Student: The target is [ribosomal protein bS18]-alanine N-acetyltransferase from Alphaproteobacteria: MISVIKKDAFGGLADLHARCFPRGWSSTELAQLAAEPGVIALSAGTPRAAGFILVRVALDEAEVLTLATDPDRRRAGIGRSLLAEALTEARHAGAKTAFLEVSDQNAAAISLYQSAGFVQGGRRRAYYPDGSDALVMEKTLGE

The starting nanobody, numbered sequentially, is: EVQLVESGGGLVQAGGSLRLSCVASGITIDNRLMAWYRQPPGNERDWVATILRLGTYYADSVKGRFTVSRDNAKNTLYLQMNSLEPEDTATYYCWDNRGRIWGQGTLVTVSS

The two are predicted to dock like this:
Amino acid sequence: MISVIKKDAFGGLADLHARCFPRGWSSTELAQLAAEPGVIALSAGTPRAAGFILVRVALDEAEVLTLATDPDRRRAGIGRSLLAEALTEARHAGAKTAFLEVSDQNAAAISLYQSAGFVQGGRRRAYYPDGSDALVMEKTLGE
Amino acid sequence: EVQLVESGGGLVQAGGSLRLSCVASGITIDNRLMAWYRQPPGNERDWVATILRLGTYYADSVKGRFTVSRDNAKNTLYLQMNSLEPEDTATYYCWDNRGRIWGQGTLVTVSS
Repeated sequence: MISVIKKDAFGGLADLHARCFPRGWSSTELAQLAAEPGVIALSAGTPRAAGFILVRVALDEAEVLTLATDPDRRRAGIGRSLLAEALTEARHAGAKTAFLEVSDQNAAAISLYQSAGFVQGGRRRAYYPDGSDALVMEKTLGE
Repeated sequence: EVQLVESGGGLVQAGGSLRLSCVASGITIDNRLMAWYRQPPGNERDWVATILRLGTYYADSVKGRFTVSRDNAKNTLYLQMNSLEPEDTATYYCWDNRGRIWGQGTLVTVSS
């Protein structure tokens, strides 16, 4: 079940984020982002979240800030469901285009975004600390 | 043309309640990301509450005391404010993210 992230959940979400990314974000950082105007913060699963997504809408663009799914509780489609619901919310918030940056070494994430209709629009060389490139991917959200 | 018009502000004693309204025209508010902000005298505008299609969330300072809701038939966003404190004194603004538009504001004064 996908729902809006409650304030007291960010500690557990920070733990989840740290298991998914080499540099996890703190609970304070996540909470600060979720409180920004135009940020959509959704989680999947109760009582312990199996994944979460943050998307920021500014003007007519949505940026996927992070998408994390629990590697030990992975179910088919949790990431896809979070992305679909967040992009629906983004469209209702005024976004006409969504974009994101993803490591060119993260084949699973790239495959997920491609299956959701994102296409590569650019590349930033040696963008991440491990020397990998960032792919810039985008999707038109429609009306 | 999109317009948001707030009303319902006024003078209230600490511990009291008020219900603010934001009537929208030129848009249908259903499913939209909308929010309430407030600007205390001499301070910057602070976020209060947000409503999405999937739910609502609140600033720490108002959690448990304030409730945001909407009535799609009246095209109106509400902010129910309970257990008001003098620190809640501010001009309250309605925000529509898609239109990037503010209302004119409604003043709430909470006396001790």

Tutor: The complexes are computer models, so every binding outcome is a prediction rather than a measurement.

Student: Binder Arg32, in CDR1, grazes the target's His92. If we make Arg32→His, do we lose affinity?

Tutor: No, we are predicted to gain it, and this becomes the running best. His32 also just brushes His92, while binder Arg98 gains a hydrogen bond to the target's Arg91 backbone. The benefit may be indirect.

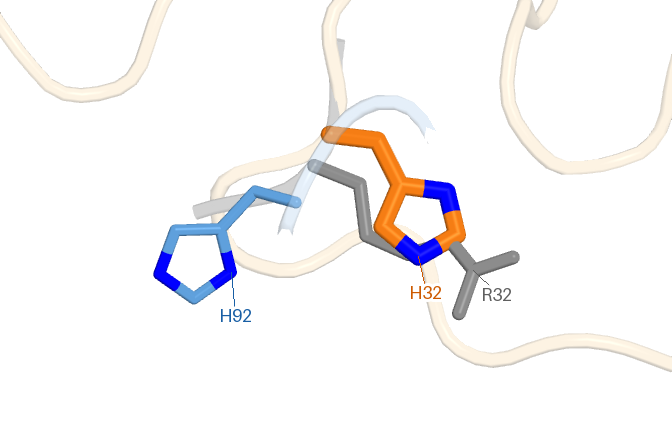
Arg32→His beside His92, with the old side chain gray, the new one orange and target residues blue. These views use one predicted model apiece and draw its polar contacts as dashes; the description keeps to bonds found in a majority of the models.

Student: In CDR3, Asn97 hydrogen-bonds to the backbone of target Ala93. Is the Asn97→Asp variant going to bind worse than the running best?

Tutor: Yes, far worse in the prediction, with no reliable pose. Asparagine probably donates a hydrogen bond to a backbone carbonyl, which charged aspartate cannot do.

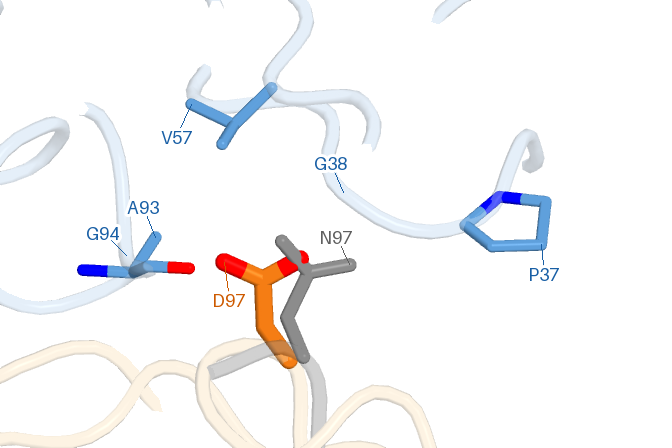
Asn97→Asp laid onto the earlier pose, near target Val57, Ala93 and Gly94.

Student: Asn97→Trp replaces that same link to Ala93. Keep or toss, binding-wise?

Tutor: Toss; predicted binding worsens sharply, and the binder's placement becomes uncertain. Tryptophan has a donor, but on a bulky ring that probably cannot fit here.

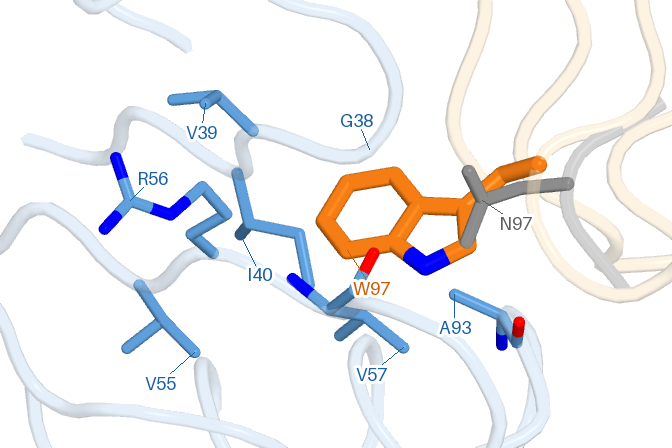
Asn97→Trp laid onto the earlier pose, near target Ile40, Val57 and Ala93.

Student: Arg100, also in CDR3, rests against target Leu59. Suppose Arg100→Asn were introduced. What would happen to binding?

Tutor: It is expected to weaken greatly, and no dependable complex emerges. Arginine's long carbon stem can cover a leucine, whereas asparagine is probably too short and polar.

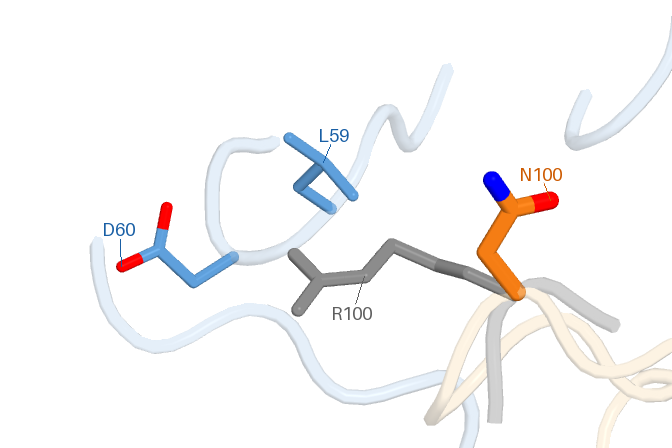
Arg100→Asn with target Leu59 and Asp60.

Student: CDR2's Arg53 forms salt bridges with the target's helical Glu85 and Glu89, lies against Thr88 and Glu89, and hydrogen-bonds to Glu89 through its backbone. Is the Arg53→Gln variant a stronger binder?

Tutor: No, it's predicted to be much weaker, without a trustworthy pose. Neutral glutamine cannot form salt bridges, which suggests this acidic patch needs a positive partner.

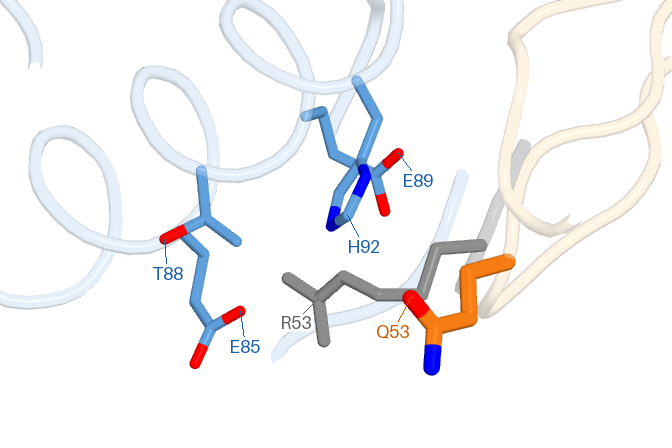
Arg53→Gln laid onto the earlier pose, facing target Glu85, Thr88 and Glu89.

Student: Asn31 in CDR1 leans on target His92. If we make Asn31→Thr, do we lose affinity?

Tutor: Yes, predicted affinity falls steeply, and the binding position is unresolved. Threonine branches close to the backbone and may disturb the loop, though the contacts alone don't explain so large a loss.

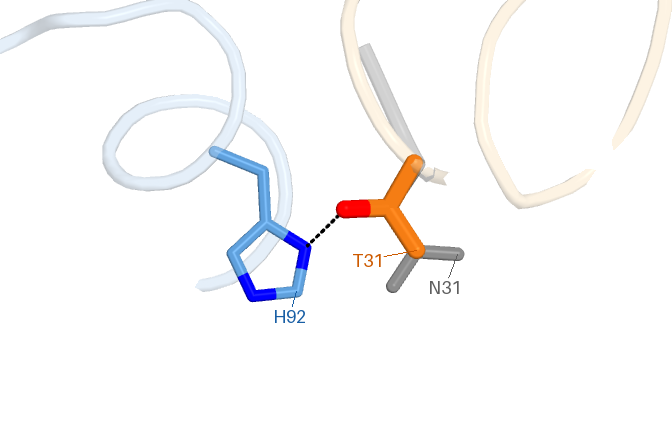
Asn31→Thr beside target His92.

Student: Tyr57 in CDR2 touches target Val4 and Ala41 and hydrogen-bonds to the Val39 backbone. Is the Tyr57→Gly variant going to bind worse?

Tutor: Yes, the model has it far worse, with no settled pose. Glycine has no side chain to reach the target's backbone, and it may also loosen the loop.

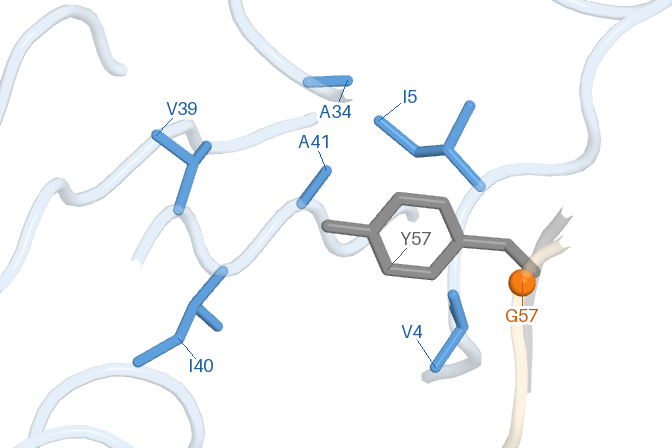
Tyr57→Gly with target Val4, Val39 and Ala41.

Student: Back to Arg53, with its salt bridges to target Glu85 and Glu89. Arg53→Gly: keep or toss?

Tutor: Toss; computed binding is much poorer, and no convincing pose remains. Glycine, like glutamine, removes the charge, strengthening the inference that the salt bridges matter.

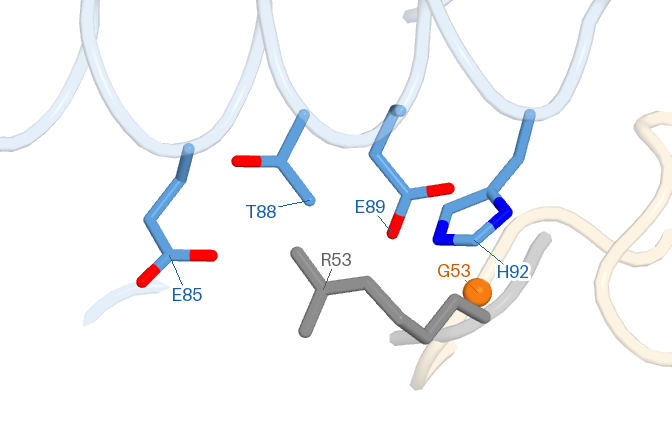
Arg53→Gly laid onto the earlier pose, opposite target Glu85 and Glu89.

Student: In the running best, CDR2's Leu52 sits against target Ile40. Suppose Leu52→Ile were introduced. What would happen to binding?

Tutor: It is predicted to improve, so this joins His32 in the running best. Ile52 lies against target Val4 and Glu89, and its branching may seat it more snugly. That is tentative, since leucine touches those same residues in the starting design.

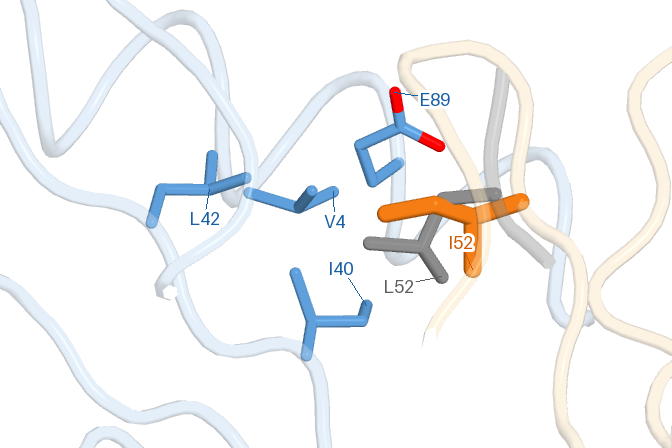
Leu52→Ile among target Val4, Ile40, Leu42 and Glu89.

Student: Tyr57 now touches target Val4 and still hydrogen-bonds to the Val39 backbone. Is the Tyr57→Phe variant a stronger binder?

Tutor: No, it's a weaker one in the prediction. Phe57 keeps the Val4 contact but loses the hydrogen bond, so the hydroxyl appears to contribute.

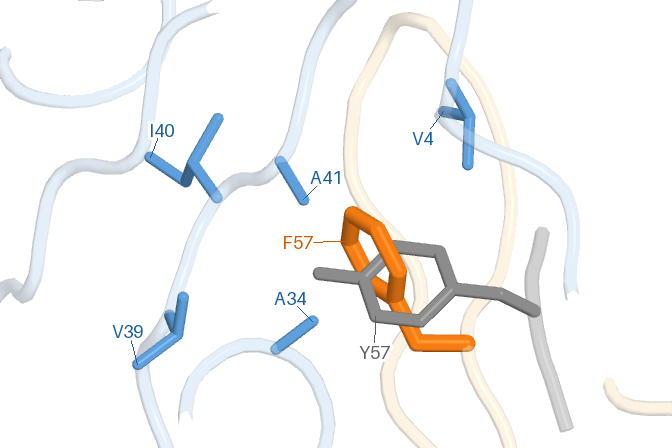
Tyr57→Phe near target Val4 and Val39.

Student: If we make Tyr57→Lys, replacing the ring on Val4 and the hydroxyl at Val39, do we lose affinity?

Tutor: No, we gain a great deal of predicted affinity, and Lys57 enters the running best. It hydrogen-bonds to the backbones of target Ala34, Glu36 and Val39 and lies along Pro37. Elsewhere, binder Arg98 gains contact with His92, and Leu33 loses contact with Gly38. Backbone carbonyls at a helix end suit a positive donor, which may explain why lysine beats tyrosine, while phenylalanine and glycine fall short.

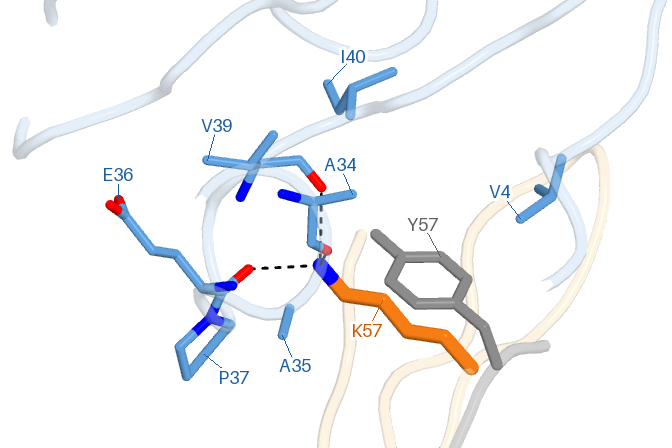
Tyr57→Lys with target Ala34, Glu36, Pro37 and Val39.

Student: Gly55 in CDR2 only skims target Val4. Is the Gly55→Gln variant going to bind worse?

Tutor: Yes, far worse by prediction. Gln55 contacts Val4 and hydrogen-bonds to the Ala41 backbone, but the pose shifts. Binder Leu33, Thr50 and Ile52 gain contacts with target Val57, Pro37 and Ile40, respectively. Meanwhile Ile52 leaves Val4 and Glu89, and Arg53 loses its backbone bond to Glu89. The added side chain seems to push CDR2 off better contacts.

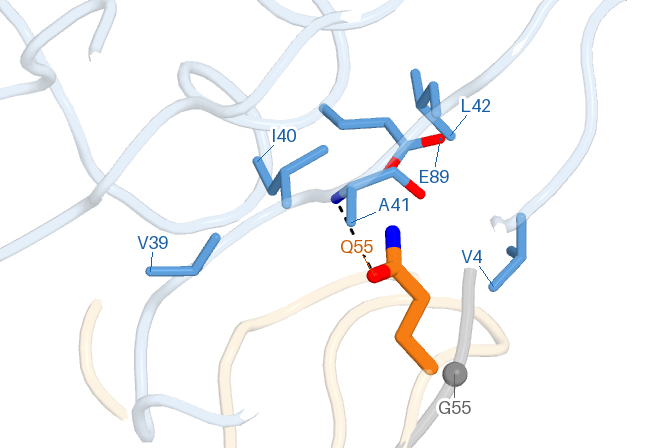
Gly55→Gln, with the old binder laid onto the new pose, near target Val4, Ala41 and Glu89.

Student: Thr50, at the start of CDR2, makes glancing contact with target Pro37. Thr50→Leu: keep or toss?

Tutor: Toss; modelled binding worsens. Leu50 presses more fully on Pro37, but its different shape may disturb neighbouring binder residues.

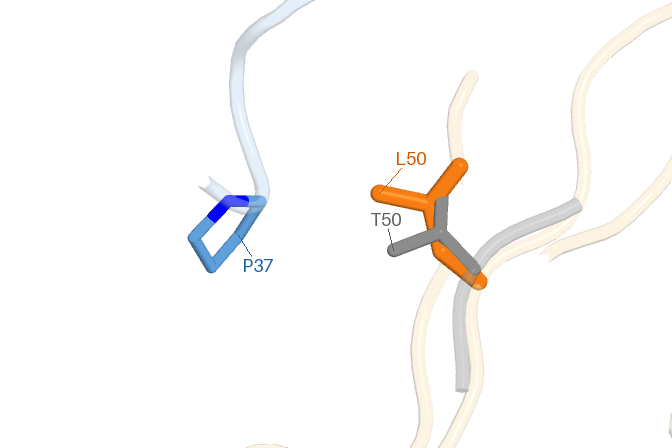
Thr50→Leu beside target Pro37.

Student: Suppose Asn97→Leu were introduced, where the binder hydrogen-bonds to the target's Ala93 backbone. What would happen?

Tutor: Predicted binding would weaken greatly, with no credible pose. Leucine is similar in size but cannot hydrogen-bond through its side chain. Together with aspartate and tryptophan, it points to a need for a compact donor.

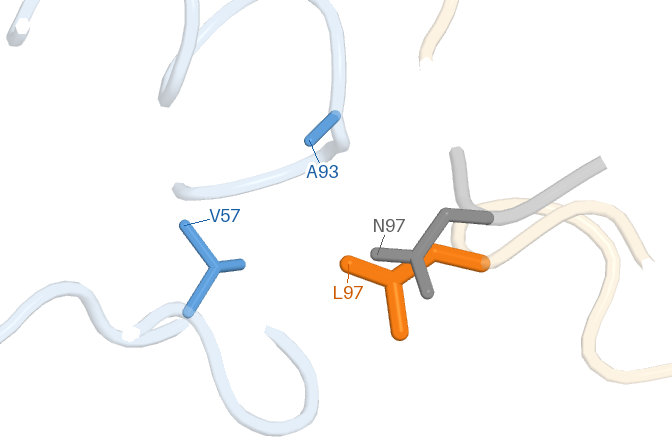
Asn97→Leu near target Val57 and Ala93.

Student: Thr50 still just brushes target Pro37. Is the Thr50→Ser variant a stronger binder?

Tutor: No, it's computed to be much weaker. Ser50 brushes Pro37 too, so the contacts don't explain it. Since leucine also loses, threonine's branched shape may support the binder's own structure.

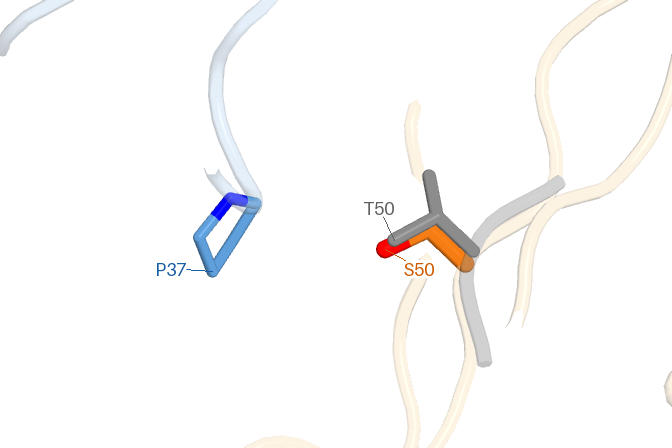
Thr50→Ser beside target Pro37.

Student: CDR2's Leu54 nestles against target Leu42 and Glu89, and its backbone hydrogen-bonds to Glu89. If we make Leu54→Phe, do we lose affinity?

Tutor: Yes, predicted affinity drops heavily, and the pose becomes unreliable. The rigid ring is probably too large for this space between strand and helix.

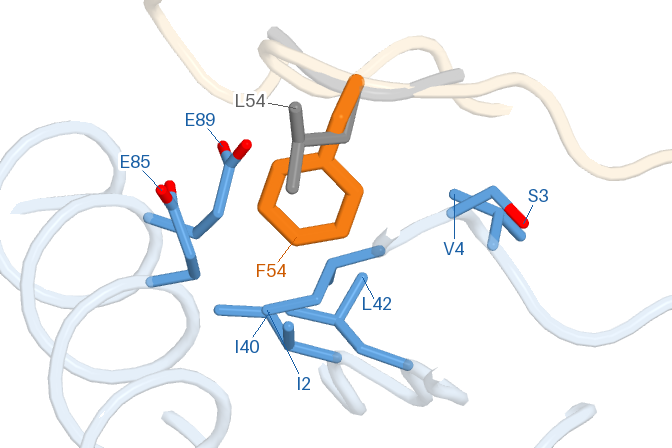
Leu54→Phe laid onto the earlier pose, near target Val4, Leu42 and Glu89.

Student: Returning to Gly55 and its faint contact with target Val4, is the Gly55→Tyr variant going to bind worse?

Tutor: Yes, far worse in the model, with no clear placement. As with glutamine, there may be no room for the side chain, or the turn may need backbone angles that favor glycine.

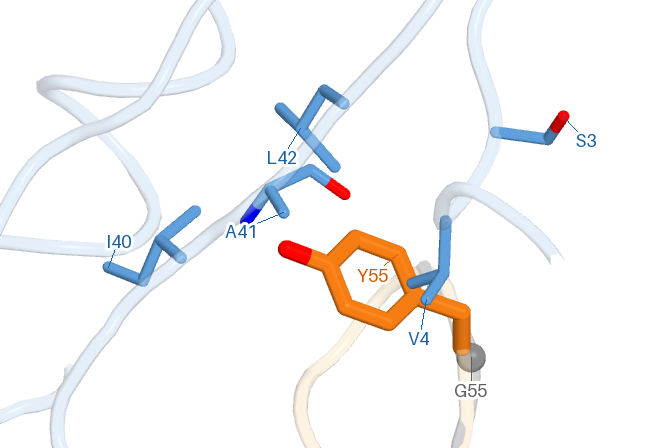
Gly55→Tyr laid onto the earlier pose, near target Val4, Ile40 and Ala41.

Student: Leu33 in CDR1 rests on target Ala93. Leu33→Gln: keep or toss?

Tutor: Toss; binding is predicted to worsen. Gln33 keeps the Ala93 contact and gains a backbone-to-backbone hydrogen bond with His92, but binder Arg98 loses its own with Ala93. That exchange, or a polar group on a nonpolar spot, may be the cost.

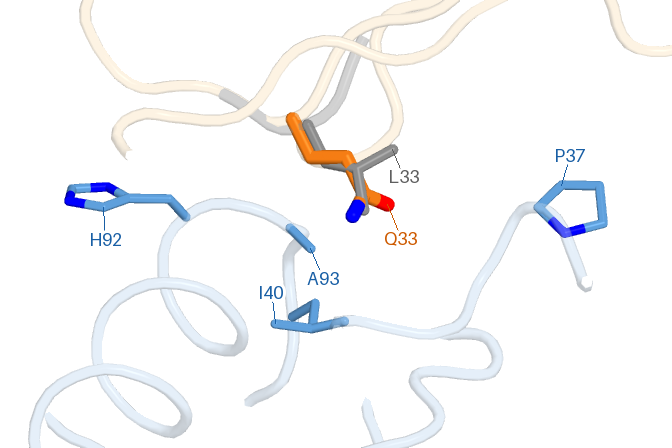
Leu33→Gln near target Ile40, His92 and Ala93.

Student: Which design comes out best overall?

Tutor: The one carrying Arg32→His + Leu52→Ile + Tyr57→Lys. It has a confidently modelled interface and is predicted to bind far better than the start.

Its sequence is: EVQLVESGGGLVQAGGSLRLSCVASGITIDNHLMAWYRQPPGNERDWVATIIRLGTKYADSVKGRFTVSRDNAKNTLYLQMNSLEPEDTATYYCWDNRGRIWGQGTLVTVSS

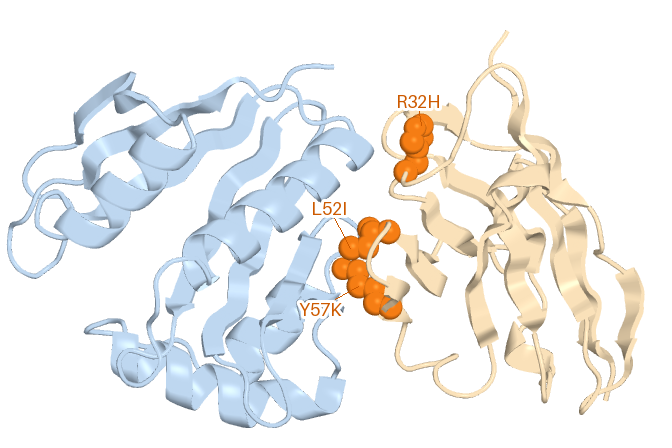
The final complex, with the target pale blue, the binder pale orange and the side chains that differ from the start as orange spheres.

Student: So what does this target want from a binder?

Tutor: In CDR2, the predictions favor a long positive donor, Lys57, at the backbone of target Ala34, Glu36 and Val39, and a positive Arg53 against Glu85 and Glu89. They favor medium-sized aliphatic residues alongside, with Ile52 on target Val4 and Leu54 on Leu42, supported by Thr50 and Gly55.

Around target His92 and Ala93, they favor Asn31, a nonpolar Leu33 and the compact donor Asn97, with histidine preferred to arginine at binder position 32. Binder Arg100 supplies a long side chain for target Leu59. Arg98 bonds to the target's Arg91 and Ala93 backbones, and framework Tyr37, Trp47 and Asp60 meet target Pro37 or Lys7, though no trial tests these binder positions.

The predictions disfavor removing the charge at binder position 53 or the donor at 57, adding bulk at 54 or 55, shortening 100, and replacing Asn31, Thr50 or Asn97. They also caution against trusting extra contacts, since Gln55 and Leu50 each add contact yet lower predicted binding.